# Design review: a minibinder for UPF0147 protein DRN93_00725

The target is the archaeal UPF0147 protein DRN93_00725.

Target sequence: MNEERIKEAIAVLQMVANDNTTPRNIRKAARQAIDELQTDKTPGVRAAAAVHILDEISQDPNLPIYARLKIWNAVSILESVRD

Starting binder: SKNLTPAEKKEALKRLSMKILLQKFKKLKAPMLAAGKTEEELMQAAAEGYPQIEEEGIEAAEAILDQ

Computed backbone of the complex, before any changes:
């Protein structure tokens, strides 16, 4: 289900946003993606907006491996969300 | 494609290798979830395999861009 997938992705992204060992710009991007997922738009539009943010930050070569892997996990969940 | 500057080719390599690495991560995740593994177990396995996945992804990306 779309909303269950979005909720799962939010839980993963909250772990990134709340991990003080993760750089501030990465934590901010995770929070921005969560905000997009919580708008009143359709699930597919919300997921695409969040993926855009996450895709950009995941290319940072200085991103800690565990943060990158969590972001990839969230992206993989969100790619299954369709209108 | 064939007419990329060296800087454009380097950026394309980085982006393509990250896409390939993401695909390799997904191939790891699917069977682990099917086996009932926890998220923590998935993250640990992915972290342990990351150096090999990264090397393979960069090599694959280089092969594609050199065509």
């Amino acid at each position: 289900m779309n909303e269950e997938r979005i909720k799962e992705a939010i839980a993963v992204l909250q772990m990134v946003a709340n991990d003080n060992t993760t750089p501030r710009n990465i934590r901010k991007a995770a929070r921005q993606a969560i905000d997009e997922l919580q708008t009143d738009k359709t699930p597919g539009v919300r997921a695409a907006a969040a993926v855009h943010i996450l895709d950009e930050i995941s290319q940072d070569p200085n991103l800690p491996i565990y943060a990158r892997l969590k972001i990839w996990n969230a992206v993989s969940i969100l790619e299954s969300v369709r209108d | 494609s064939k007419n990329l500057t060296p800087a454009e080719k380097k950026e394309a390599l980085k982006r393509l290798s990250m896409k390939i690495l993401l695909q390799k991560f997904k191939k790891l995740k699917a069977p682990m979830l099917a086996a009932g593994k926890t998220e923590e177990e998935l993250m640990q396995a992915a972290a342990e395999g990351y150096p090999q996945i990264e090397e393979e992804g960069i090599e694959a990306a280089e092969a594609i861009l050199d065509q």

Every structure and binding effect here comes from a prediction model, so each is a plausible estimate rather than a measurement.

## 1. Position 47

Swapping A to L at position 47, in the starting binder's second helix, is predicted to be strongly advantageous. Alanine only grazes target L69, whereas leucine rests against target I65 and L69, probably covering this hydrophobic patch better. Binder E39 also trades a hydrogen bond to target N73 for a salt bridge with target K70. This mutant becomes the template, the design on which further swaps are made.

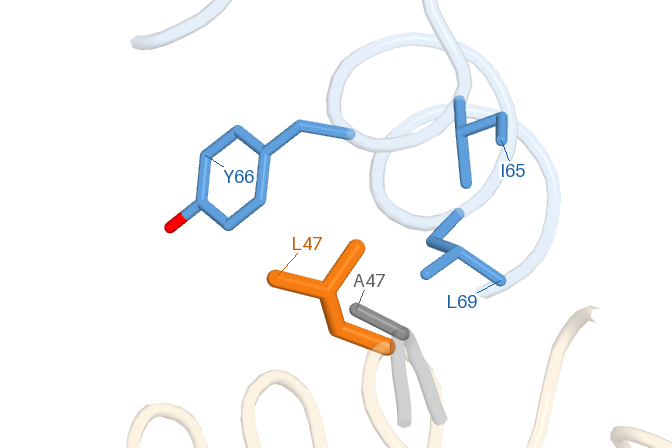
A to L at position 47, with the old side chain gray, the new one orange and target I65, Y66 and L69 blue. In every panel, a dashed line is a polar contact in that particular model; the text goes by what most predictions agree on, which may be fewer bonds.

## 2. Position 22

With L to A at position 22, in the first helix, the mutant underperforms badly in silico. Leucine lies against target W72; with alanine, the binder cannot be placed reliably. A methyl group is presumably too short to reach the indole ring. The template keeps L22.

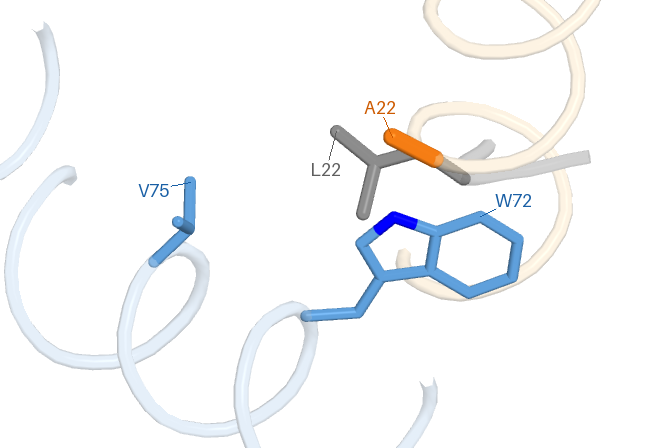
L to A at position 22, beside target W72 and V75.

## 3. Position 21

The mutant with L to Q at position 21 outperforms the template in silico. Either side chain meets target W72, and binder F25 loses its contact with target L69, so the contacts do not explain the gain. Q21 is carried forward.

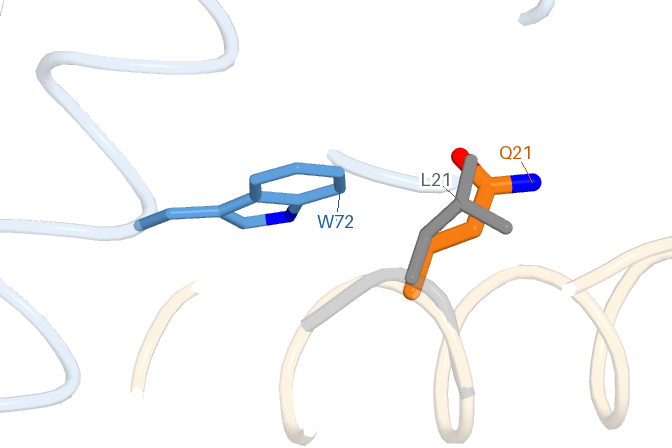
L to Q at position 21, beside target W72.

## 4. Position 18

Changing M to I at position 18 is predicted to be neutral. Methionine reaches target Q59 and R68, the shorter isoleucine only Q59. A hydrogen bond gained between binder K14 and the target Q59 backbone may compensate. The template stays as it is.

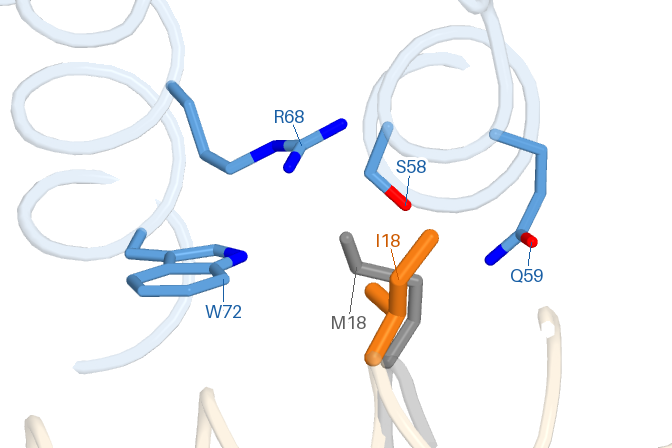
M to I at position 18, with target S58, Q59, R68 and W72.

## 5. Positions 14, 22, 29 and 30

This mutant combines K to R at position 14, L to Q at 22, K to R at 29 and A to P at 30, and it underperforms in silico. Binder R14 gains a hydrogen bond to the target Q59 backbone, and Q22 still meets target W72. Binder R29 keeps lysine's hydrogen bond to target N73 but loses that to S76. Position 30 has no stable target contact, though proline could distort the first helix. No single swap can be blamed, and none is kept.

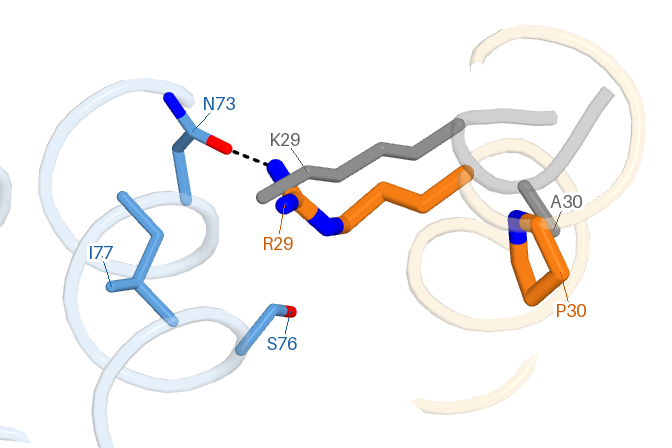
K to R at position 29 and A to P at 30, with target N73, S76 and I77.

## 6. Position 14

On its own, K to Y at position 14 is predicted to be tolerated, without benefit. Lysine only brushes target Q59, while tyrosine leans on it and hydrogen-bonds to its backbone. Other contacts form too, but binder Y50 stops packing against target R68, perhaps offsetting them. The template keeps K14.

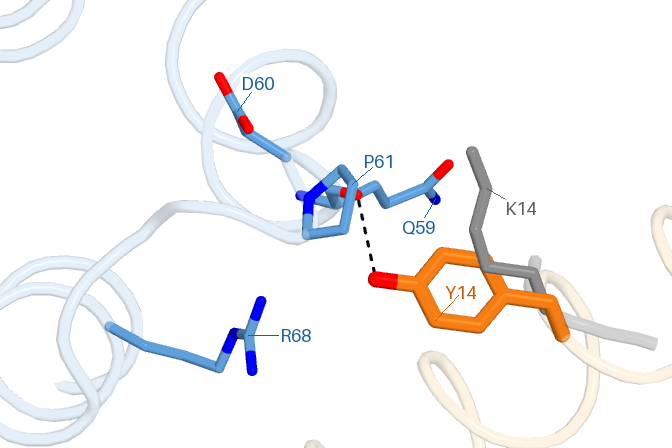
K to Y at position 14, near target Q59, D60, P61 and R68.

## 7. Position 47

Reverting L to A at position 47 leaves the mutant level with the template in silico. Leucine's contact with target L69 dwindles to a graze, at no evident cost despite the large gain in mutant 1. Leucine's value may depend on context, since this template carries Q21 and its L47 no longer engages target I65. L47 stays.

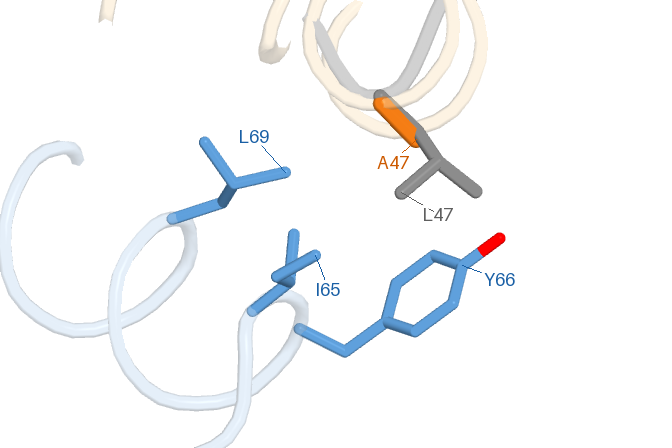
L to A at position 47, near target I65, Y66 and L69.

## 8. Positions 14, 22, 29 and 40

Together, K to Y at position 14, L to I at 22, K to S at 29 and E to Y at 40 are predicted to be severely damaging. Binder Y14 engages target Q59, P61 and R68, I22 reaches target V75 as well as W72, and position 40 still makes no lasting contact. Binder S29, however, loses lysine's hydrogen bonds to target N73 and S76. That loss plausibly contributes, though it is not isolated here. The template is unchanged.

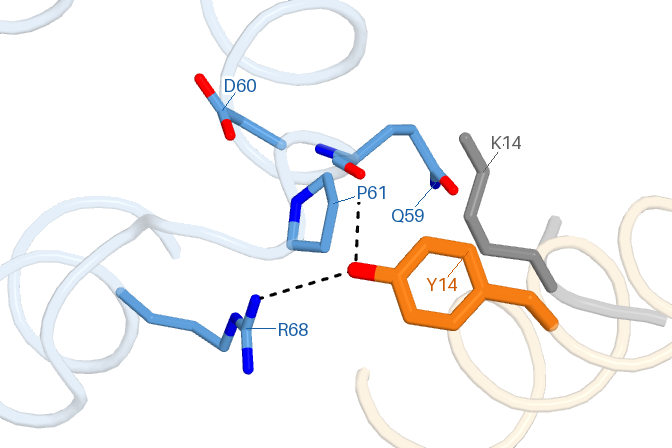
K to Y at position 14, with target Q59, D60, P61 and R68.

## 9. Position 29

The single swap of K to A at position 29 underperforms in silico. Alanine cannot make lysine's hydrogen bonds to target N73 and S76, and binder M43 and K26 also lose their packing on those residues. This suggests that the polar patch needs a long hydrogen-bond donor. K29 is retained.

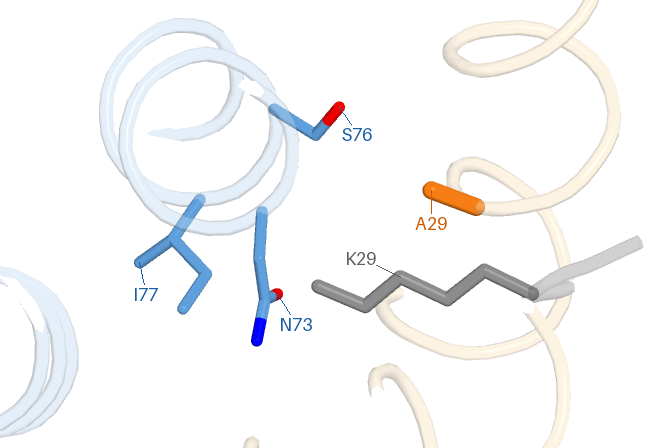
K to A at position 29, facing target N73, S76 and I77.

## 10. Position 22

Taken alone, L to Q at position 22 is predicted to be tolerated, with no net change. Glutamine lies against target W72 as leucine does, so reach may matter more here than hydrophobicity. The decline in mutant 5 therefore probably involves its other swaps. The template keeps leucine.

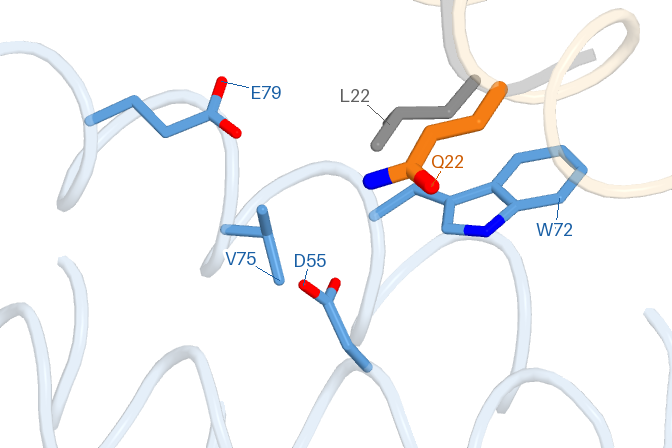
L to Q at position 22, with target D55, W72, V75 and E79.

## 11. Positions 14, 18, 22 and 62

Carrying K to Y at position 14, M to I at 18, L to Y at 22 and E to A at 62, this mutant outperforms the template in silico. Where leucine meets only target W72, binder Y22 spans target W72, V75, S76 and E79, hydrogen-bonding to E79 and the S76 backbone. Binder Y14 rests on target Q59 and P61 and hydrogen-bonds to R68. Binder I18 keeps only the contact with target Q59, and position 62 stays off the interface.

The swaps at 14 and 18 are each neutral alone, making Y22 a likely but unproven source of the gain. All four enter the template.

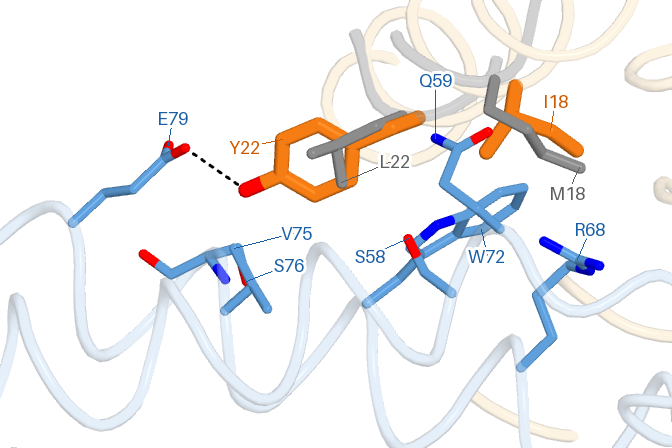
L to Y at position 22 and M to I at 18, with target residues including Q59, W72, S76 and E79.

## 12. Positions 14, 25, 26 and 50

The combination of Y to E at position 14, F to Q at 25, K to L at 26 and Y to H at 50 is predicted to be highly damaging. No dependable binding arrangement emerges. In the template, F25 and Y50 both contact target W72, K26 forms a salt bridge with target E79, and Y14 bonds to target R68. Losing large aromatic rings and a charge pair together probably strips too much support, though individual costs are unknown. The template stands.

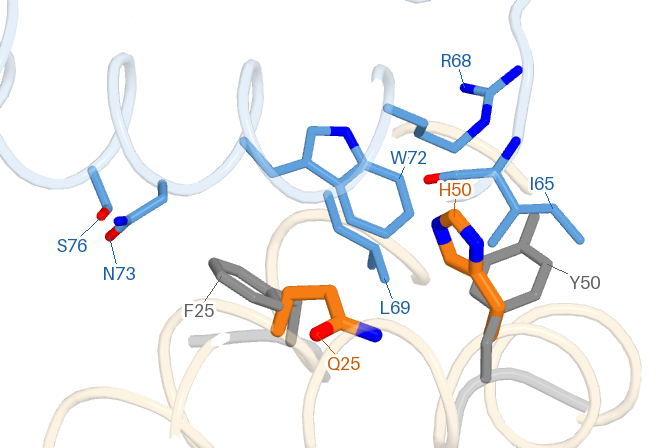
Y to H at position 50 and F to Q at 25, laid onto the template's pose, with target residues including I65, R68, W72 and N73.

## 13. Positions 14, 21, 22 and 46

A mutant with Y to T at position 14, Q to V at 21, Y to N at 22 and A to M at 46 underperforms by a wide margin in silico. Its placement is too uncertain to assign contacts. The smaller residues presumably give up packing around target Q59 and W72, while methionine may crowd target L69, where alanine fits. None of these swaps is adopted.

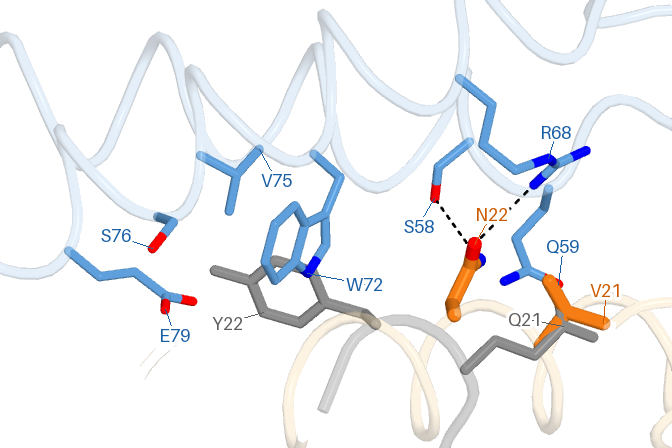
Y to N at position 22 and Q to V at 21, with target residues including W72, V75, S76 and E79.

## 14. Position 23

Swapping Q to E at position 23 makes no appreciable difference in silico. Neither residue holds a contact with the target, which may be why the added charge matters little. The template keeps Q23.

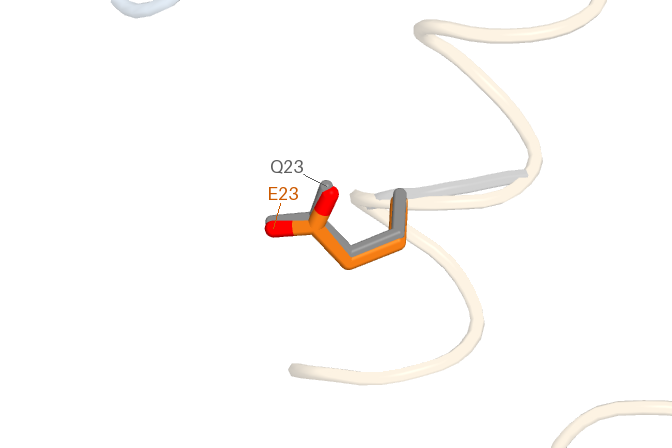
Q to E at position 23, with no target residue near enough to draw.

## 15. Position 18

The return from I to M at position 18 is predicted to be tolerated but brings no gain. Methionine contacts target R68 and W72 in place of Q59, and the hydrogen bond to target R68 passes from binder Y14 to Y50. The two arrangements seem equivalent, and I18 stays.

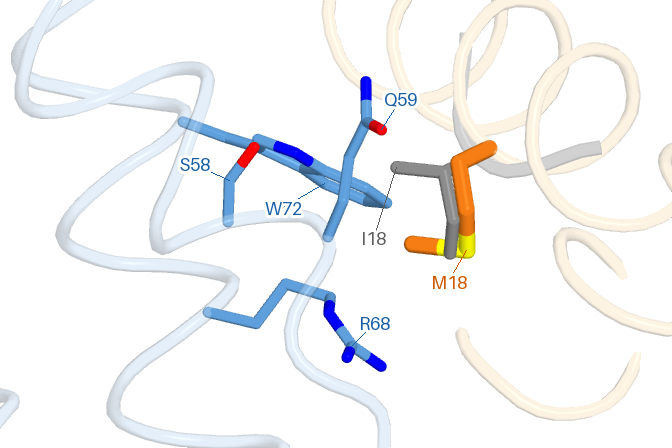
I to M at position 18, with target S58, Q59, R68 and W72.

## 16. Position 46

Changing A to F at position 46 is predicted to be very damaging. Alanine sits directly against target L69, and with phenylalanine the model finds no trustworthy complex. The ring probably has no room between the helices. A46 is kept.

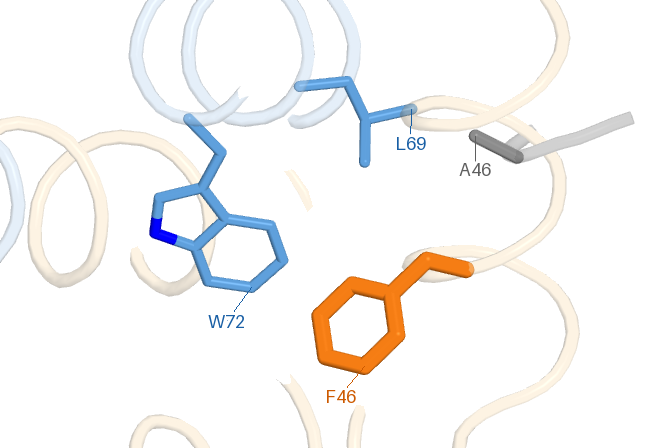
A to F at position 46, laid onto the template's pose, beside target L69 and W72.

## The best design and what the target wants

Mutant 11 ranks best overall and far outperforms the starting binder in silico. It differs from the start by Y14, I18, Q21, Y22, L47 and A62.

Final binder: SKNLTPAEKKEALYRLSIKIQYQKFKKLKAPMLAAGKTEEELMQAALEGYPQIEEEGIEAAAAILDQ

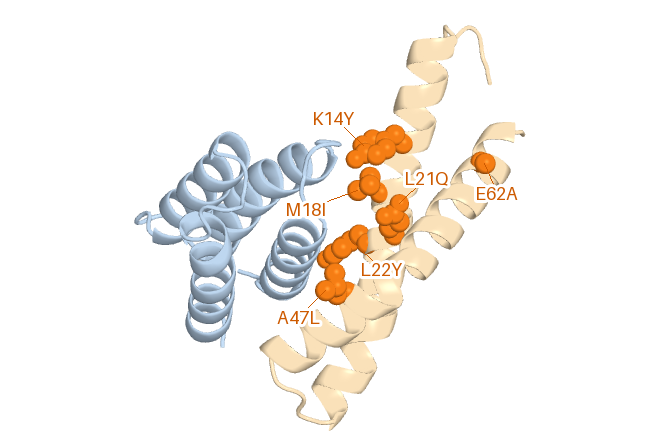
The final complex, with the target pale blue, the binder pale orange and side chains that differ from the start as orange spheres.

The predictions favor surrounding target W72 with binder Q21, Y22, F25 and Y50. Position 22 appears to need reach: leucine and glutamine serve, and the best design's tyrosine extends to target S76 and E79. Along the polar edge, they favor K29 for hydrogen bonds to target N73 and S76, accompanied by salt bridges from binder K26 to target E79 and binder E39 to target K70.

Over target L69, the favored arrangement is a small A46 with hydrophobic M43 and L47 beside it, although leucine's benefit varies with the background. Binder positions 14 and 18, near target Q59, are more permissive, accepting lysine or tyrosine and methionine or isoleucine respectively.

The predictions argue against alanine at binder position 22 or 29 and a bulky ring at 46. Less certainly, because the evidence comes from combined swaps, they also disfavor proline at 30 and replacing Y14, F25, K26 and Y50 together.